The nanobody covered a mostly helical surface on its target, a response regulator from Pedobacter, where a small hydrophobic patch lay among charged and polar side chains. All structures and outcomes here came from computation, with nothing measured by experiment.

Target sequence: MKKSTSNKWSCAVVDDDATMVTVLENYISQISKLKLVGSYTDPKEALNKLGQGQEVDFLFLDIKMEISGLDMARMLRNKINHIIFITAYKQFALEAFQVHCDHYLVKPVDFSKFLSAINDVVKRKRRQEILTAGFESKETY

Starting nanobody: EVQLVESGGGLVQAGGSLRLSCVASGITISSSPLAWYRQPPGNERDWVATIYDDKTIYADSVKGRFTVSRDNAKNTLYLQMNSLEPEDTATYYCWDSNNNIWGQGTLVTVSS

Backbone model:
């Protein structure tokens, strides 16, 4: 017996390239488990809305913007459950690791790579949920 | 118990200066990204500035006029506001990202 309907993972997109935002929005629309709650080409607007909004499950985040995606990741760490960098630049992978990103994808990213990155994160989250299922005294966020 | 308490708001003439304080208790602010937001009367809350480690980032509307800083010994975040304009009138809030805690706010009114 299934007690509730499927919950969707909330997600947001930040990339100062409007074409890339459109591509990622289209990919997200093809994934029934995701719900887009914001997309931003202006990182200051993203910081404004994401800093004061509800927690977001996935953030798809470019690095080289007016406010660096690395800095945004640090500022928003506790508002975002999973950060996936999607960027043209390979050289920031070490710094991305230091901000505890869940994945790092180098542009161009087709749907298959995008979906695979999400599936990897979901698989790790499901394993984590199984491991904690016997404990009801968890941190509340 | 984690708390953030803003102070230093008040009435100031356009062109004037004001310094806001946000005193933290129950946390050490040196390890947390901290931000100022403001809510103009009848409007949505808007991001103003963020400080984390040695980096500071500002909204376009305040860049060059506002400076965020912190004093780790006093566990206090500051917002120095210079060249104030009537559109800076708002309730100013500090936010601690790590704990997702907001202060109660301090009102700044800038008269023309």
């Amino acid at each position: 017996m299934k007690k509730s309907t499927s919950n969707k993972w909330s997600c947001a997109v930040v990339d100062d390239d409007a074409t890339m935002v459109t591509v990622l929005e289209n990919y997200i629309s093809q994934i029934s488990k995701l719900k887009l709650v914001g997309s931003y080409t202006d990182p200051k607007e993203a910081l404004n809305k994401l800093g004061q909004g509800q927690e977001v499950d996935f953030l798809f985040l470019d690095i080289k913007m007016e406010i660096s995606g690395l800095d945004m990741a640090r500022m928003l760490r506790n508002k975002i459950n999973h950060i996936i960098f999607i960027t043209a630049y390979k050289q920031f992978a070490l710094e991305a690791f230091q901000v505890h990103c869940d994945h790092y994808l180098v542009k161009p990213v087709d749907f298959s790579k995008f979906l695979s990155a999400i599936n990897d994160v979901v698989k790790r989250k499901r394993r984590q949920e199984i491991l904690t299922a016997g404990f009801e005294s968890k941190e509340t966020y | 118990e984690v708390q953030l308490v803003e102070s230093g708001g008040g009435l100031v003439q356009a062109g004037g200066s004001l310094r806001l304080s946000c005193v933290a208790s129950g946390i050490t602010i040196s390890s947390s990204p901290l931000a100022w937001y403001r809510q103009p009367p009848g409007n949505e809350r808007d991001w103003v500035a963020t400080i984390y480690d040695d980096k500071t980032i500002y909204a376009d509307s305040v860049k060059g006029r506002f400076t965020v800083s912190r004093d780790n010994a006093k566990n206090t975040l500051y917002l120095q506001m210079n060249s104030l304009e009537p559109e800076d009138t708002a309730t100013y809030y500090c936010w601690d990202s790590n704990n997702n805690i907001w202060g109660q706010g301090t009102l700044v009114t800038v008269s023309s």

With each chain numbered sequentially, not by an antibody scheme, the binder's CDRs gathered around target residues Asp71, Arg74, Met75 and Asn78. Its framework met a second helical stretch of the target, from Lys44 to Gln52. Each trial modified the working design, meaning the best one so far.

## Trial 1

Thr50→Pro and Tyr52→Phe changed CDR2, where both original residues touched the target's Met75. Tyr52 also lay against target Arg74 and hydrogen-bonded to Asp71. In terms of predicted binding, the pair was a large step backward from the starting design. No reliable pose emerged. Proline may have distorted the strand, or the tyrosine hydroxyl may have been missed.

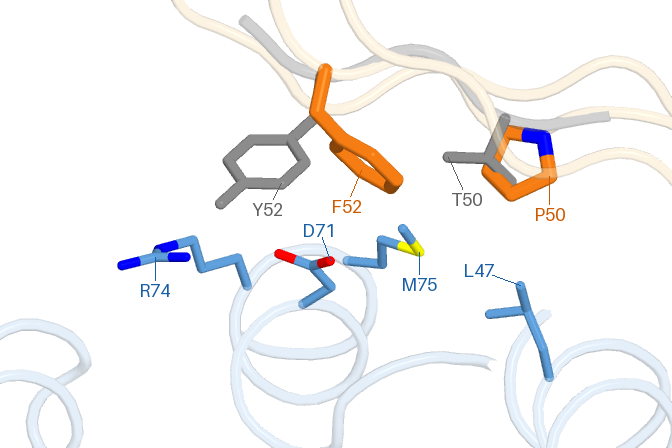
Thr50→Pro and Tyr52→Phe overlaid on the earlier pose, with old side chains gray, new ones orange, and target Leu47, Asp71, Arg74 and Met75 blue. These views use one predicted model apiece and draw its polar contacts as dashes; the text follows the consensus of the predictions, so the two can differ.

## Trial 2

Tyr52→Arg replaced the ring spanning target Asp71, Arg74 and Met75. Per the model, it probably impaired recognition severely. The binder could not be placed with confidence, perhaps because a flexible cation was a poor substitute for a ring beside the target's Arg74.

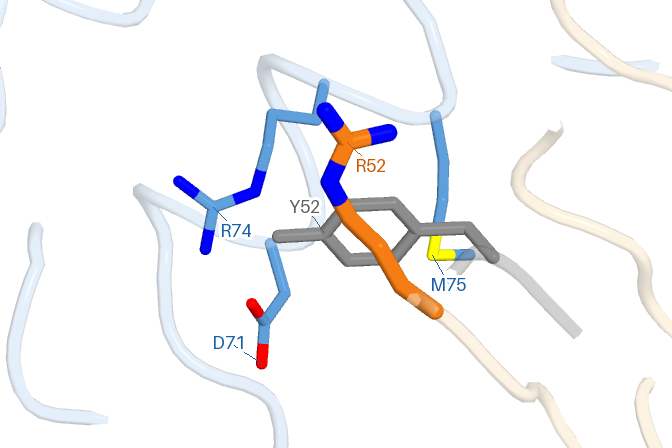
Tyr52→Arg beside target Asp71, Arg74 and Met75.

## Trial 3

Thr50→Arg lengthened a side chain that rested on target Met75. Basically, it pushed predicted binding far downward. The binding geometry became uncertain, and burying a charge against a hydrophobic patch was a plausible cause.

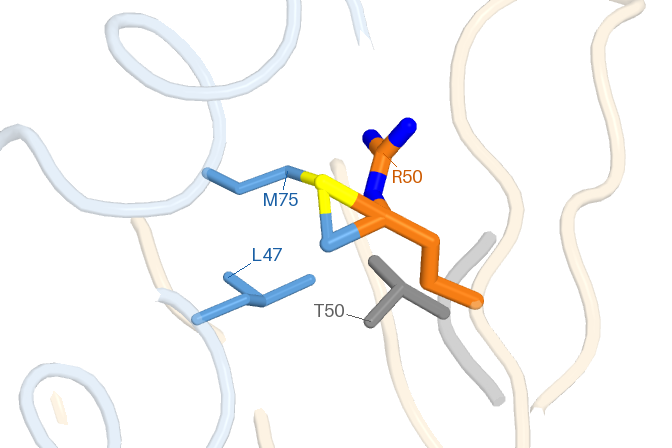
Thr50→Arg near target Leu47 and Met75.

## Trial 4

Ser97→Gly removed a CDR3 hydroxyl that hydrogen-bonded to the backbone of target Met75. With glycine introduced, computed affinity held about steady, and the working design kept serine. Gly97 only grazed target Asn78, which suggested that the lost bond was either modest in value or offset by glycine's flexibility.

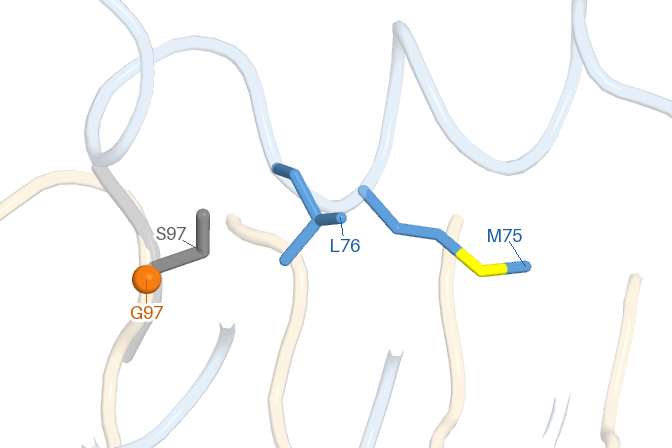
Ser97→Gly with target Met75 and Leu76.

## Trial 5

Asn98→Lys altered a CDR3 residue that hydrogen-bonded to target Asn78 through both side chain and backbone. The variant was predicted to be about as good a binder as the working design and was not adopted. Lys98 kept only the backbone bond. Elsewhere, binder Trp47 reached target Ile67 and binder Ile57 reached target Asp71, possibly compensating.

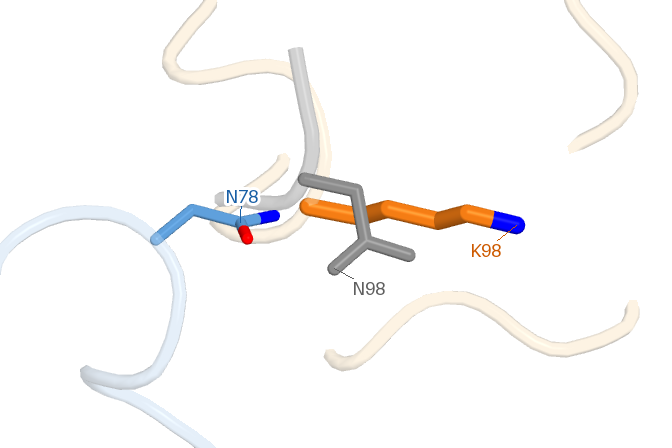
Asn98→Lys next to target Asn78.

## Trial 6

Pro33→Gly took away a CDR1 ring that sat against target Met75. For modelled binding, this was a step backward. No dependable pose was found, but glycine probably gave up both nonpolar contact and loop rigidity.

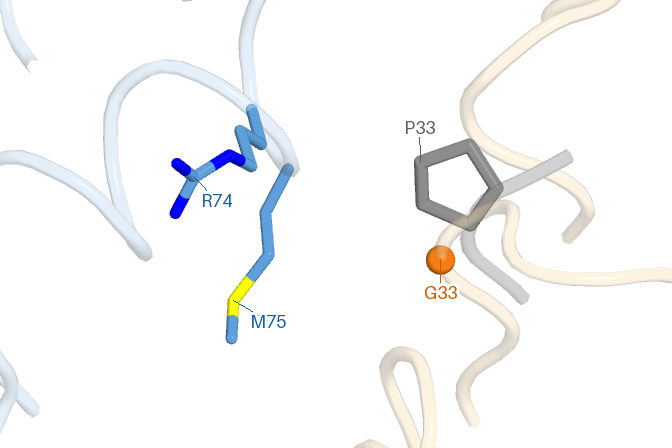
Pro33→Gly facing target Arg74 and Met75.

## Trial 7

Pro33→Lys put a long, charged side chain at that same contact with target Met75. The model indicated that recognition was probably badly impaired, and it left the binder's placement unresolved. Lysine may have crowded the site while bringing positive charge near target Arg74.

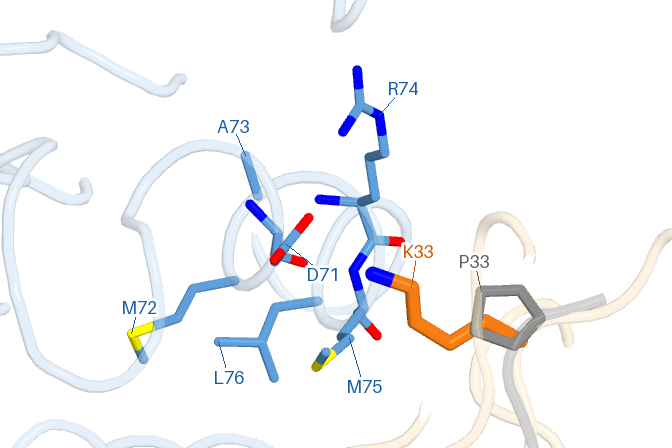
Pro33→Lys overlaid on the earlier pose, with target Asp71 through Leu76.

## Trial 8

Asn100→Glu changed a CDR3 residue that only brushed target Lys79. The replacement drove expected binding sharply downward and left no trustworthy pose. The contacts did not explain this, since an acid near a lysine would ordinarily look favorable.

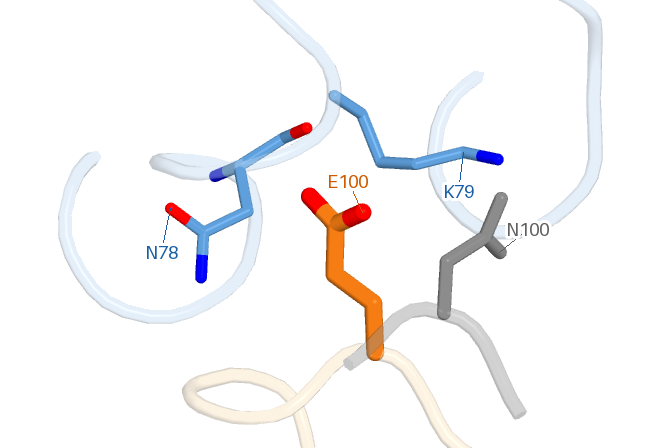
Asn100→Glu near target Asn78 and Lys79.

## Trial 9

Asn98→Asp swapped the amide bonded to target Asn78 for a carboxylate of similar size. With aspartate in place, predicted affinity rose, and this became the working design. Asp98 retained the backbone bond and formed a salt bridge with target Arg74. Binder Ser31 gained a backbone hydrogen bond to that arginine, binder Pro33 settled against it, and binder Ser97 added a backbone bond to target Asn78. Pairing the arginine's charge probably helped both loops seat around it.

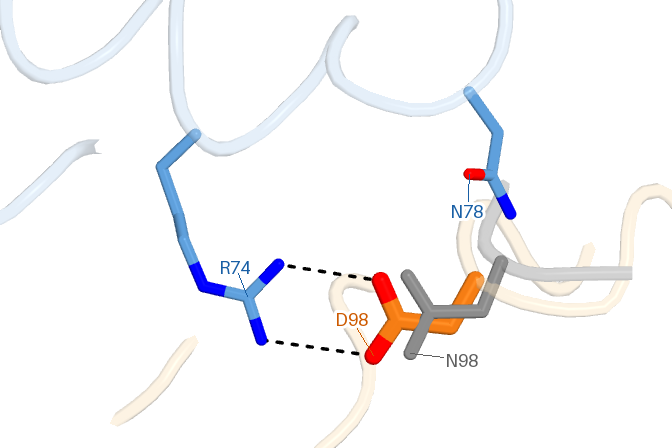
Asn98→Asp with target Arg74 and Asn78.

## Trial 10

Ser97→Leu and Asn100→Phe added hydrophobic bulk to CDR3. The serine had bonded to target Met75 and Asn78, while the asparagine skimmed Lys79. The variant was modelled as a far worse binder than the working design. It had no well-defined pose. Crowding against the helix seemed plausible, though neither replacement could be singled out.

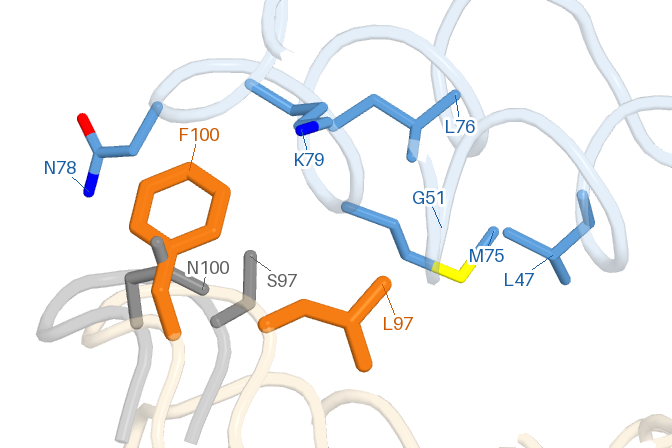
Ser97→Leu and Asn100→Phe among target Leu47, Gly51, Met75, Leu76, Asn78 and Lys79.

## Trial 11

Thr50→Ala trimmed a contact with target Met75, while Ser97→Asn enlarged the residue bonded to that methionine's backbone. In terms of computed binding, the combination was a major setback. With no credible pose to inspect, lost packing and a cramped asparagine both remained possible causes.

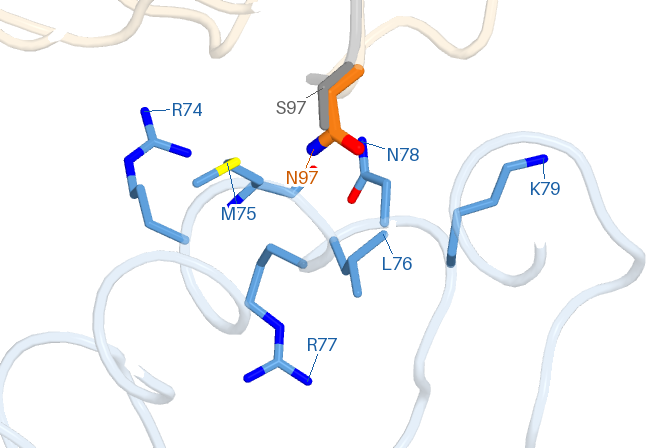
Ser97→Asn overlaid on the earlier pose, with target Arg74 through Lys79.

## Trial 12

Ser97→Ala removed the hydroxyl bonded to target Met75, and Asp98→Asn neutralized the partner of target Arg74. Per the model, recognition probably suffered greatly. The complex could not be reliably modelled. Undoing the salt bridge likely contributed, but alanine's share was unknown.

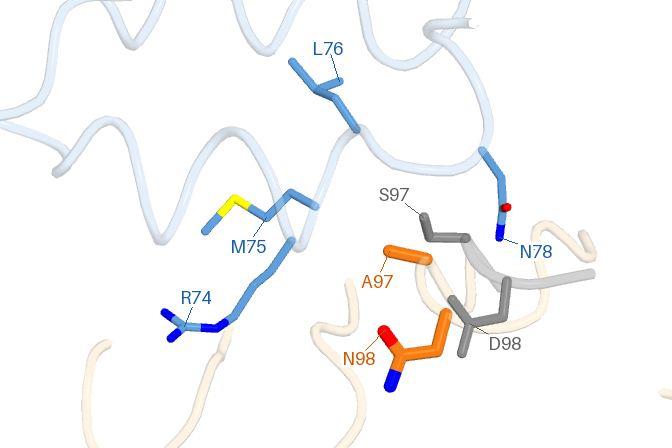
Ser97→Ala and Asp98→Asn beside target Arg74, Met75, Leu76 and Asn78.

## Trial 13

Asp98→Phe put an aromatic ring in place of the acid paired with target Arg74. Basically, predicted binding went a long way down, and no convincing pose remained. Since asparagine and lysine had both supported a pose here, the ring's bulk or hydrophobicity probably added to the cost of losing the charge.

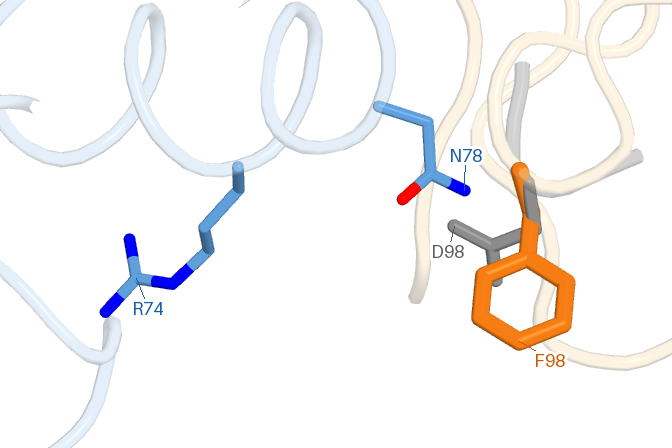
Asp98→Phe near target Arg74 and Asn78.

## Trial 14

Pro33→Arg replaced the ring lying on target Arg74 and Met75, and Asp98→Gln replaced the acid bridging to that same arginine. With both introduced, expected affinity fell steeply. New contacts could not be assigned, but adding a cation near target Arg74 while removing its counterion probably made a poor electrostatic match.

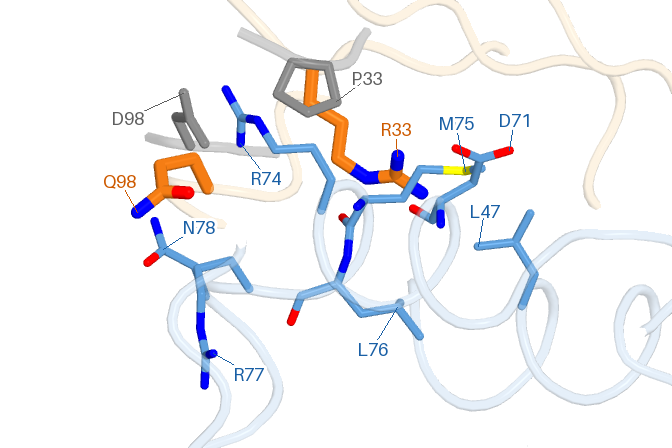
Pro33→Arg and Asp98→Gln overlaid on the earlier pose, with target residues including Asp71, Arg74, Met75 and Asn78.

## Trial 15

Thr50→Tyr enlarged a contact with target Met75, while Asp98→Gln again removed the charge facing target Arg74. This variant was predicted to be a worse binder than the working design. Tyr50 still touched the methionine, but Gln98 scarcely reached target Asn78. Binder Ser31, Tyr37 and Tyr52 lost their respective contacts with target Arg74, Gln52 and Met75, although binder Asp46 gained a hydrogen bond to target Asn48. The interface apparently shifted, and either replacement could have been responsible.

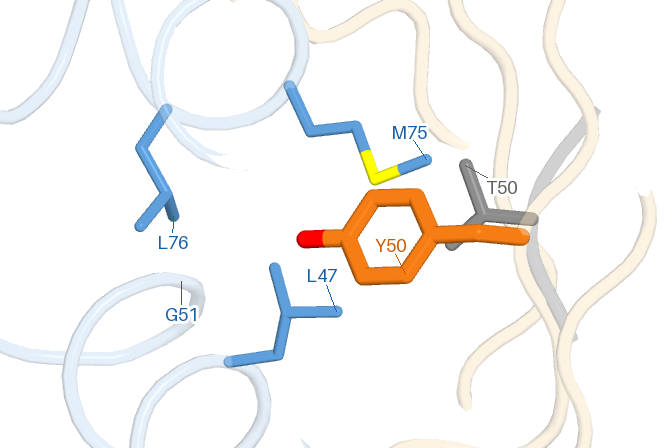
Thr50→Tyr among target Leu47, Gly51, Met75 and Leu76.

## Trial 16

Ser31→Gly changed a CDR1 residue whose backbone bonded to target Arg74, and Ile57→Phe changed a CDR2 residue touching target Ile67 and Met75. In terms of predicted binding, the pair was an improvement, and both joined Asp98 in the working design. Gly31 preserved the backbone bond, while Phe57 kept both contacts and extended onto target Asp71. Broader coverage by the ring was a reasonable explanation, but neither replacement was tested alone.

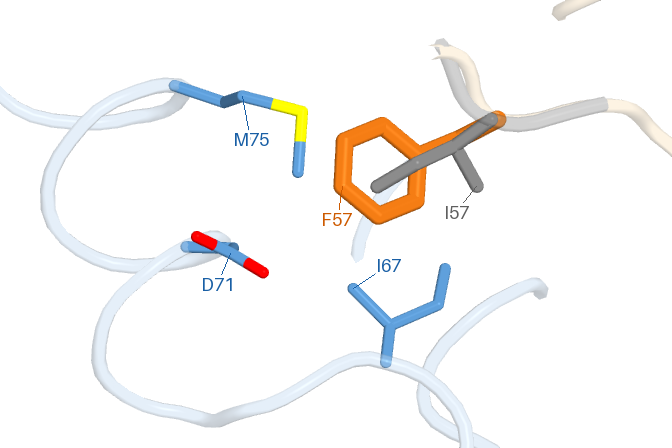
Ile57→Phe with target Ile67, Asp71 and Met75.

## Trial 17

Tyr52→Gly deleted the side chain that hydrogen-bonded to target Asp71 and covered Arg74 and Met75. According to the model, it probably weakened recognition. Gly52 made no persistent contact, and a new hydrogen bond from binder Tyr37 to the backbone of target Leu47 apparently could not make up for the missing ring.

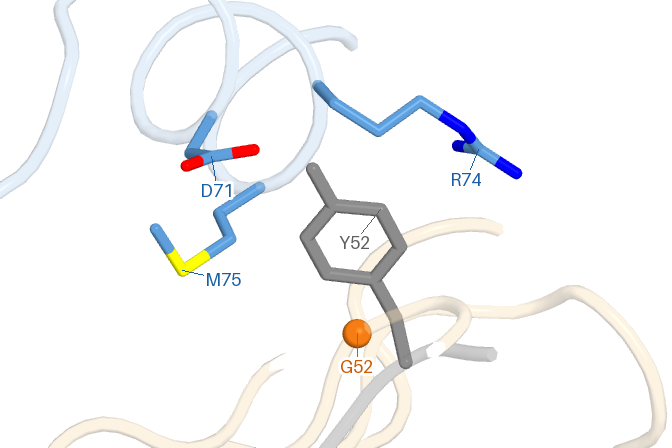
Tyr52→Gly facing target Asp71, Arg74 and Met75.

## Trial 18

Tyr52→Arg was tried again in the updated working design, where tyrosine still spanned target Asp71, Arg74 and Met75. It pushed computed binding far downward. This time there was a pose, in which Arg52 touched all three residues and formed a salt bridge with the aspartate, while binder Tyr37 bonded to the backbone of target Leu47. However, the new charge sat close to target Arg74, so repulsion and loss of the ring likely outweighed those gains.

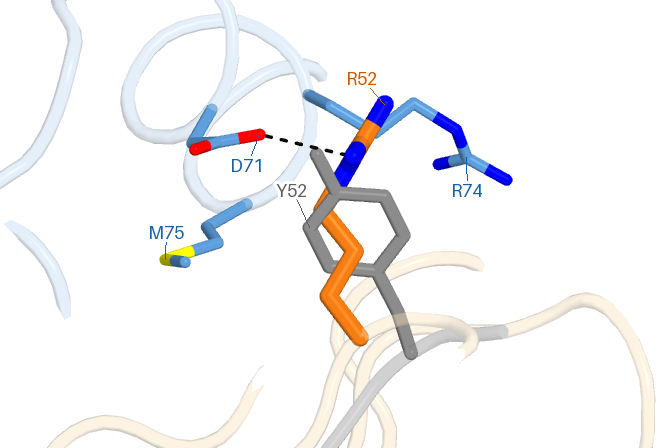
Tyr52→Arg against target Asp71, Arg74 and Met75.

## What the predictions favored

The best design came from trial 16 and carried Ser31→Gly, Ile57→Phe and Asn98→Asp. It was predicted to bind far better than the start, with moderate confidence in the modelled interface.

Final nanobody: EVQLVESGGGLVQAGGSLRLSCVASGITISGSPLAWYRQPPGNERDWVATIYDDKTFYADSVKGRFTVSRDNAKNTLYLQMNSLEPEDTATYYCWDSDNNIWGQGTLVTVSS

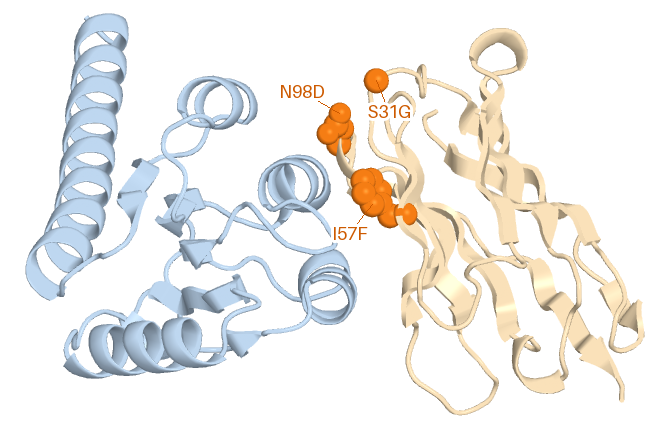
The final complex, with the target pale blue, the binder pale orange and the side chains that differ from the start as orange spheres.

The predictions favored a binder that surrounded the target's Met75 with uncharged side chains and gave its Arg74 an acidic partner. On the binder, that meant a rigid proline at 33, a compact threonine at 50, tyrosine's ring and hydroxyl at 52, and aspartate at 98. Phenylalanine at 57 was favored together with glycine at 31. Position 97 did best with serine or glycine, although other residues were tried there only in combinations.

The framework contacts were never varied, but they formed much of the final interface. Binder Trp47 lay across target Lys44, Leu47 and Asn48, binder Tyr37 and Trp102 met target Gln52, and binder Glu44 and Asp60 paired with target Lys49 and Lys44, respectively.

The changes to avoid in the binder, as predicted, were positive charge at 33, 50 or 52, glycine at 33 or 52, phenylalanine at 98, and glutamate at 100.